# Reshaping a nanobody's loops against an archaeal DUF4258 protein

The nanobody covered a patch of strands, loops and a short stretch of helix on a DUF4258 domain-containing protein from unclassified Candidatus Bathyarchaeota. Aromatic and aliphatic side chains lay in the middle of this surface, with charged and polar ones around them.

Target sequence: MKPVFYSKTARGHIVFYGFPIEVLEDSIGTEKWIKIKENTYKIEFLRGGAVFTVKFAEYPDYIFVISLHKTTSKKKIKELRRRLMEGRGENCG

Starting nanobody: QVQLQESGGGLVQAGGSLRLSCTTSGLTLDDYALSWFRQAPGEEREFVGAIIWIIGRTDYADSVKGRFTISRDNAKNTFYLQMNSLKTEDTAVYYCAASDEHTIYDPESYQYWGQGTQVTVSS

Backbone model:
Amino acid sequence: MKPVFYSKTARGHIVFYGFPIEVLEDSIGTEKWIKIKENTYKIEFLRGGAVFTVKFAEYPDYIFVISLHKTTSKKKIKELRRRLMEGRGENCG
Amino acid sequence: QVQLQESGGGLVQAGGSLRLSCTTSGLTLDDYALSWFRQAPGEEREFVGAIIWIIGRTDYADSVKGRFTISRDNAKNTFYLQMNSLKTEDTAVYYCAASDEHTIYDPESYQYWGQGTQVTVSS
Repeated sequence: MKPVFYSKTARGHIVFYGFPIEVLEDSIGTEKWIKIKENTYKIEFLRGGAVFTVKFAEYPDYIFVISLHKTTSKKKIKELRRRLMEGRGENCG
Repeated sequence: QVQLQESGGGLVQAGGSLRLSCTTSGLTLDDYALSWFRQAPGEEREFVGAIIWIIGRTDYADSVKGRFTISRDNAKNTFYLQMNSLKTEDTAVYYCAASDEHTIYDPESYQYWGQGTQVTVSS
């Protein structure tokens, strides 16, 4: 995976949430990239009862993380769980 | 209040050099890409190059690679476009711009723009 650098805002969010950087970078490498605009993407994943969204830019030689956002919205959690199960071809209760 | 102000434009002979400056105020630059765009009459605004402020990395349009260099002065909240080996095709109004979206090639991703400075390259 390309080296990862962080905006000042993203660094602040990582500290505020106490989010392990190695988990964040692993998630960029394993989660499906959802395109926002040219060269910018997001990933969404579940961790500790919350949905985390990471926005980042892909440059030729590196990835630049723009922001990390956490939500505990029950609607958002339910929607993400459904999407992940449909992507695997499984039905879970 | 956010302000971007270009300076350093003017008339120069082909093969010559010119340095543009963009002074910024009201931004936490460590969240921004700072970029130069240019626009010739009757043409769309064209990406020239950018610097990712917090990491100091630059990127350039193919048409200017090897001739133009972006640098910054953190103490002055200012970044520069050094233009060397100028061609008549480089004639345009040059704008500086700032984006925290980091979609650096798309003019619509930039929230803040300067007023522009004219660069005219005569043969």

Residues are numbered sequentially along each chain, without an antibody numbering scheme. The binder's CDR1 met target K8 and T9, its CDR2 lay over F5, Y59, Y62 and F64, and its CDR3 reached from K37, E38 and N39 across to I66.

All structures and effects on binding described here came from a computer model, and none was measured. Each trial made one or more replacements in the best design so far and was compared with it.

## Trial 1: D31T, R57V and T103R

Introducing D31T, R57V and T103R gave a large decline in predicted binding. Binder D31 had hydrogen-bonded to target T9 and the K8 and T9 backbone, binder R57 had rested on target F5 and Y62, and binder T103 on target K37 and E38. The variant could not be placed reliably, and with all three loops altered, no single replacement could be blamed.

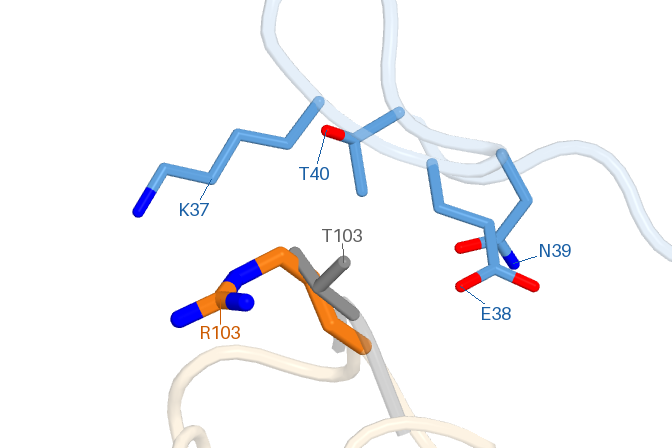
T103R beside target K37, E38, N39 and T40, with the old side chain gray, the new one orange and target residues blue. In every panel, a dashed line is a polar contact in that particular model; the text follows the consensus of the predictions, so the two can differ.

## Trial 2: I54Y

On this prediction, I54Y in CDR2 left binding about the same. The tyrosine kept the isoleucine's contacts with target S7, K8 and R11 but lost F64. Binder D30 gained a salt bridge to target K8 and binder T103 reached target T40, while binder D31 lost its hydrogen bonds. Gains and losses may have cancelled, so the starting design stayed.

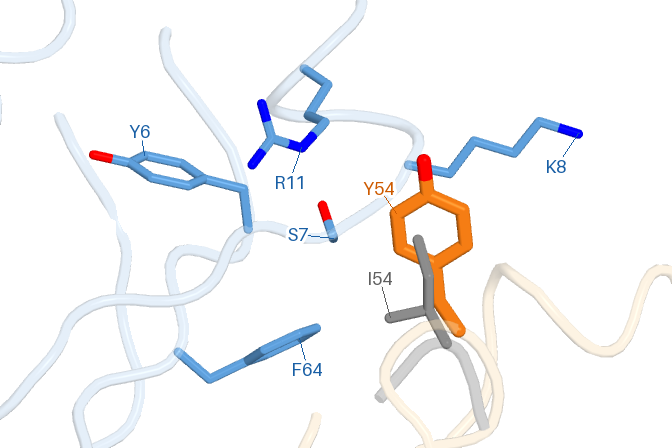
I54Y with target Y6, S7, K8, R11 and F64.

## Trial 3: D30N

The D30N variant was predicted to bind less tightly than the starting design. Binder D30, in CDR1, had lain against target K8, and the variant had no dependable placement. Asparagine has nearly the shape of aspartate but no charge, so attraction to the lysine may have mattered even without a salt bridge.

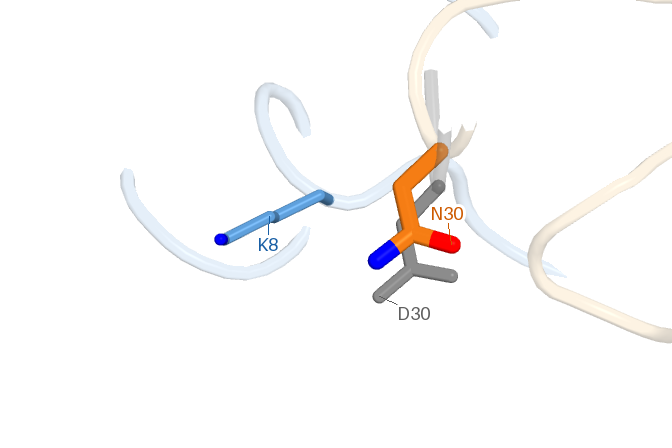
D30N beside target K8.

## Trial 4: H102Y

The predicted consequence of H102Y in CDR3 was strengthened binding. Like the histidine, the tyrosine made backbone hydrogen bonds to target N39 and Y59 and lay against F64 and I66. Its larger ring plausibly covered that hydrophobic surface better.

Elsewhere, binder D59 reached target P60 and binder T103 reached target T40, while CDR1 lost D30's contact with target K8 and D31's hydrogen bonds to the target backbone. H102Y was carried forward.

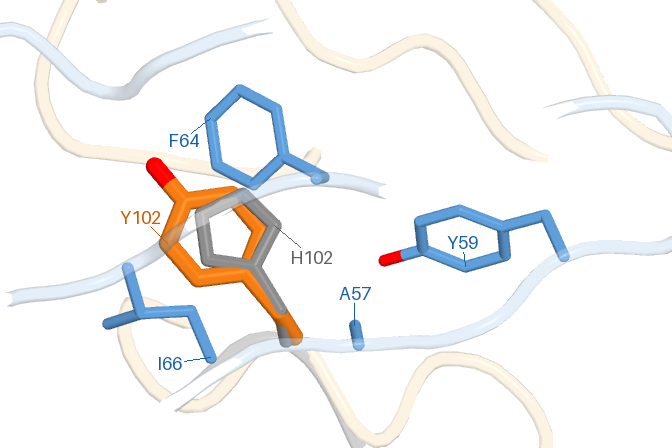
H102Y with target A57, Y59, F64 and I66.

## Trial 5: T28M and D31N

With T28M and D31N in CDR1, predicted affinity worsened greatly. Both original residues had only grazed target K8, and the model could not settle on a position for the variant. Such faint contacts did not explain so large a drop. A change in loop shape or the loss of a negative charge was possible.

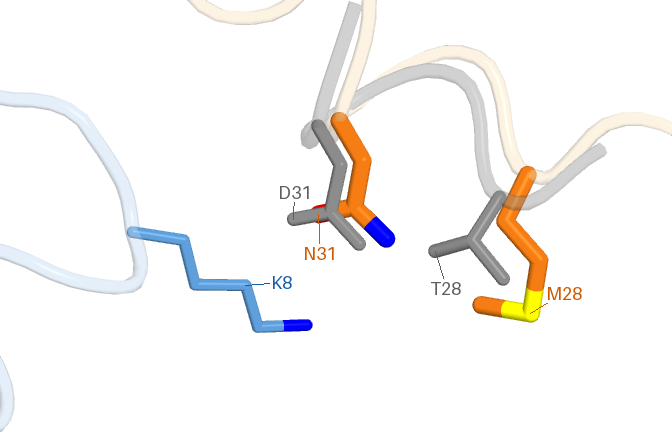
D31N and T28M near target K8.

## Trial 6: Y102Q

Introducing Y102Q brought a steep decline in predicted binding. The tyrosine's contacts with target F64 and I66 gave way to a complex too uncertain to interpret. Glutamine could in principle make the same backbone hydrogen bonds, so the loss probably lay in the side chain: a flexible, polar amide is a poor substitute for a flat ring on a hydrophobic surface.

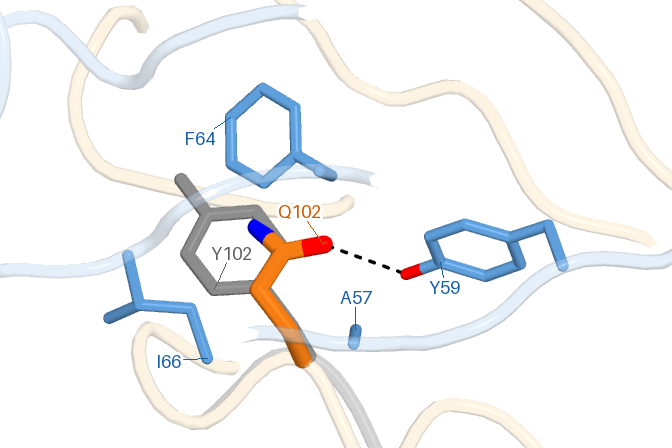
Y102Q with target A57, Y59, F64 and I66.

## Trial 7: T103G

According to the prediction, T103G made binding much weaker. Binder T103 had sat against target K37 and T40, and no trustworthy arrangement emerged without it. Glycine removes the side chain and frees the backbone, which may have unsettled the part of CDR3 that held the neighboring Y102.

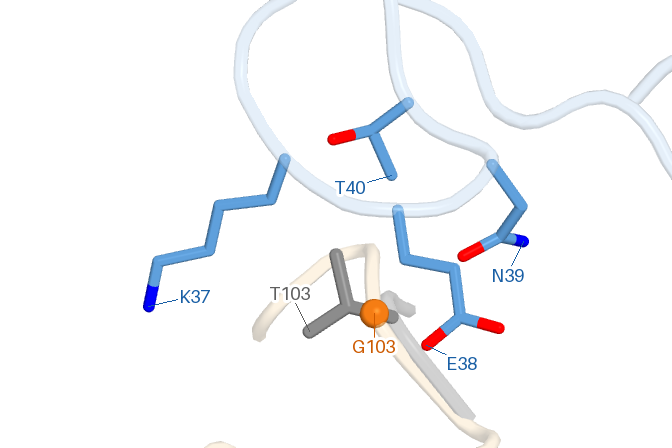
T103G, laid onto the earlier design's pose, with target K37, E38, N39 and T40.

## Trial 8: R57K

The R57K variant was expected to bind about as tightly as the best design so far. Lysine lay against target F5 and Y62 just as arginine had. Both offer a long hydrocarbon stem and a positive tip, features that suit aromatic rings. With no clear gain, the arginine stayed.

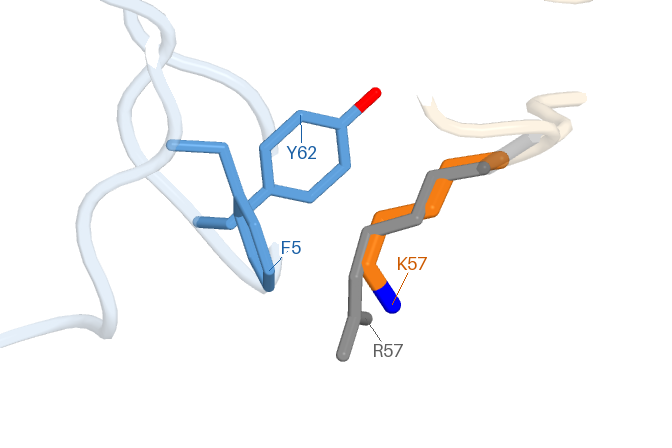
R57K against target F5 and Y62.

## Trial 9: Y102H and T103D

Together, Y102H and T103D resulted in weakened predicted binding. The histidine still touched target F64 and I66 and kept the backbone hydrogen bond to Y59, but lost the one to N39. The aspartate added hydrogen bonds to target T40 and the E38 and N39 backbone, while binder D59 left target P60.

The new polar bonds were not enough to rescue the pair. Undoing H102Y probably cost something, although the aspartate's own effect was not isolated.

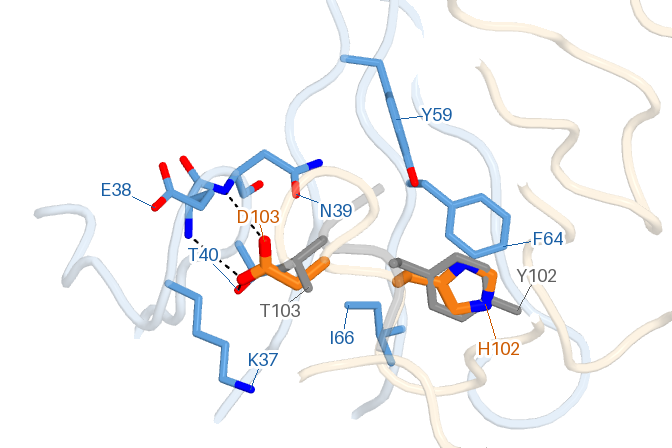
Y102H and T103D with target K37, E38, N39, T40, Y59, F64 and I66.

## Trial 10: T28I, Y102G and Y105T

After T28I, Y102G and Y105T, computed affinity fell sharply. Binder T28 had only brushed target K8, but Y102 had covered target F64 and I66, and Y105 had met target E38 and N39. The variant's placement was unreliable. Stripping two rings from CDR3 was a likely cause, in keeping with Y102Q, though the replacements could not be separated.

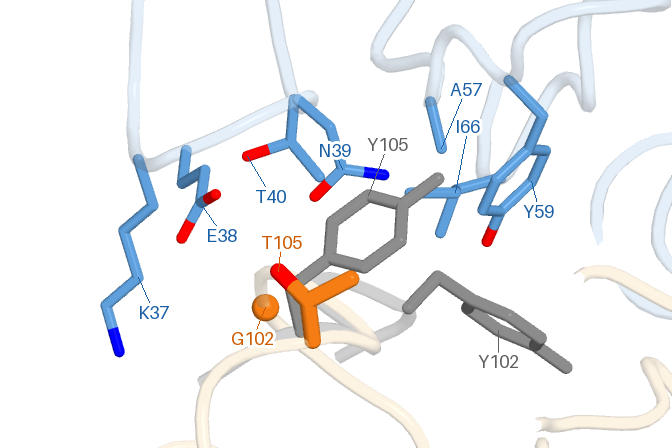
Y102G and Y105T, laid onto the earlier design's pose, with target K37, E38, N39, T40, A57, Y59 and I66.

## Trial 11: I52L, I54Y and Y105W

Introducing I52L, I54Y and Y105W gave an improvement in predicted binding. In CDR2, L52 kept target Y59 and F64 and added Y62, while Y54 kept K8 and R11 and exchanged F64 for S7. In CDR3, W105 shifted from target E38 toward Y59 and P60, retaining N39. Binder D30 formed a salt bridge with target K8, while binder I55 left target Y62 and binder D59 lost its contact with target P60.

I54Y alone had been neutral in the starting design, so a better fit of leucine or tryptophan against the target's aromatic rings was plausible, as was a joint effect. All three replacements were carried forward.

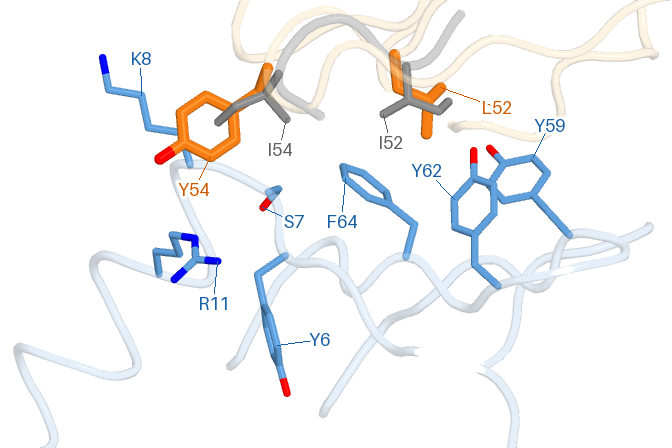
I54Y and I52L with target Y6, S7, K8, R11, Y59, Y62 and F64.

## Trial 12: R57G

On this prediction, R57G made binding weaker. Arginine had spanned target F5 and Y62, whereas glycine scarcely reached Y62. Since lysine had served about as well as arginine, the position seemed to need a long side chain to cover those rings, perhaps helped by a positive charge.

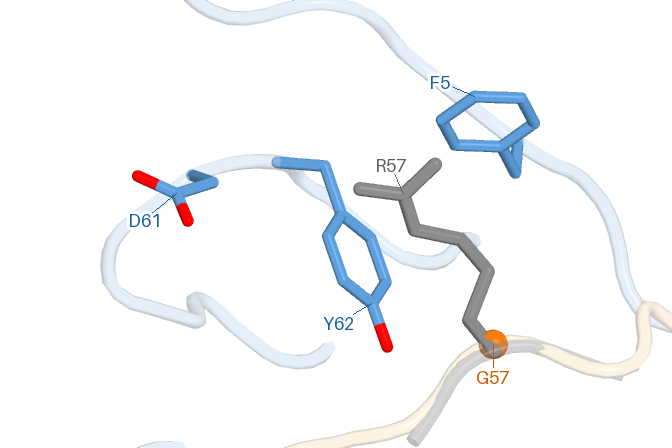
R57G with target F5, D61 and Y62.

## Trial 13: D30Q, R57I and D59A

The variant carrying D30Q, R57I and D59A was predicted to bind far less tightly than the best design so far, and its position on the target was uncertain. Glutamine could not supply D30's salt bridge to target K8, and isoleucine lacked R57's reach and charge over target F5 and Y62. Binder D59 had been only marginally in touch with target Y59 and P60. The drop agreed with D30N and R57G but could not be apportioned.

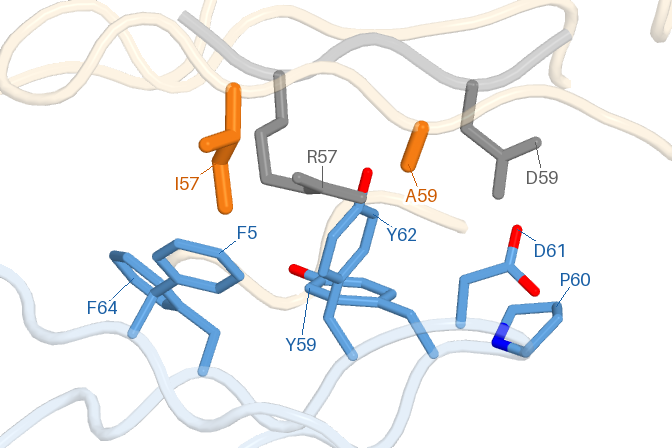
R57I and D59A with target F5, Y59, P60, D61, Y62 and F64.

## Trial 14: D59I, Y102R and T103A

The modelled consequence of D59I, Y102R and T103A was greatly weakened binding, with no credible arrangement of the complex. Binder D59 had been peripheral, and T103 had touched target K37. Arginine at 102 put a charge where a ring had covered target F64 and I66, making it a reasonable suspect, though it was never tested alone.

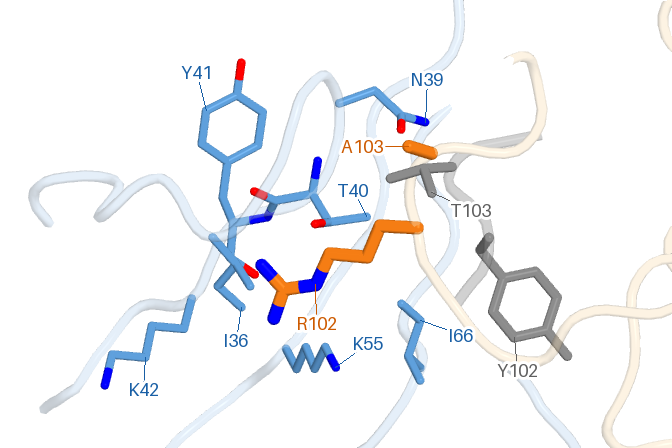
Y102R and T103A, laid onto the earlier design's pose, with target I36, N39, T40, Y41, K42, K55 and I66.

## Trial 15: R57K and D106H

With R57K and D106H, predicted affinity improved. Lysine preserved the contacts with target F5 and Y62. In CDR3, D106 had hardly met target E38, whereas histidine rested against it and formed a hydrogen bond. Binder T103 traded its contact with target K37 for a hydrogen bond to N39, and binder W105 left target P60.

R57K had been neutral in an earlier design, which pointed to D106H as the likelier contributor: it exchanged a like charge beside the glutamate for a hydrogen-bond donor. Both replacements were kept.

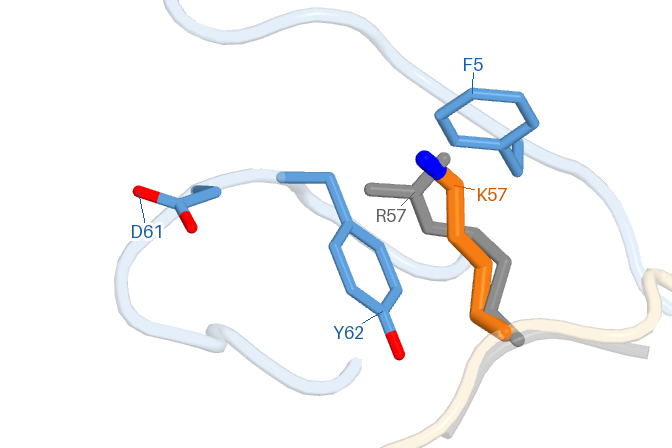
R57K with target F5, D61 and Y62.

## Trial 16: L52I, Y102H and I104E

Introducing L52I, Y102H and I104E produced a large decline in predicted binding and left the variant without a convincing placement. The first two reversed earlier replacements over target F64 and its neighbors. The third put a carboxylate where binder I104 had lain on the ring of target Y59. Burying that charge could have been costly, but its share was unknown.

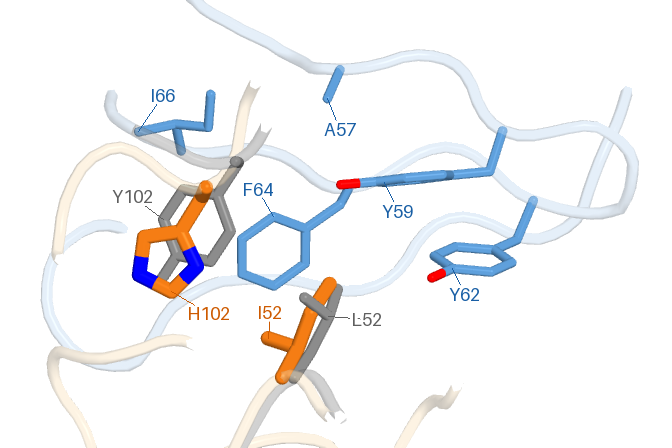
Y102H and L52I with target A57, Y59, Y62, F64 and I66.

## The resulting design

The best design overall came from trial 15 and carried I52L, I54Y, R57K, H102Y, Y105W and D106H. It was predicted to bind far better than the starting nanobody, with moderate confidence in the modelled interface.

Final nanobody: QVQLQESGGGLVQAGGSLRLSCTTSGLTLDDYALSWFRQAPGEEREFVGAILWYIGKTDYADSVKGRFTISRDNAKNTFYLQMNSLKTEDTAVYYCAASDEYTIWHPESYQYWGQGTQVTVSS

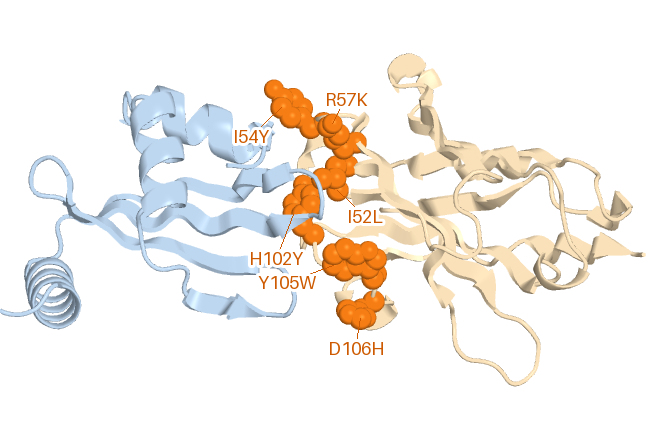
The final complex, with the target pale blue, the binder pale orange and side chains that differ from the start as orange spheres.

## What this target wants from a binder

The predictions favored hydrophobic cover for the target's central rings. The clearest preference was tyrosine at binder 102, lying on target F64 and I66 with its backbone bonded to N39 and Y59. Binder L52, I55, I104 and W105 completed the cover, though their individual contributions were not isolated. Binder 57 suited a long, positive side chain over target F5 and Y62, either arginine or lysine, and binder 54 accepted isoleucine or tyrosine.

At the edges, the predictions favored complementary polar groups: binder D30 by target K8, binder T103 by target N39 and, probably, binder H106 by target E38. Binder E101 formed a salt bridge with target K37 at both start and finish but was never varied.

The predictions argued against losing the ring at binder 102, placing glycine at 57 or 103, and neutralizing D30. They also suggested caution with CDR1 residues that seem only lightly engaged, and with counting on extra hydrogen bonds to make up for a smaller ring at the center.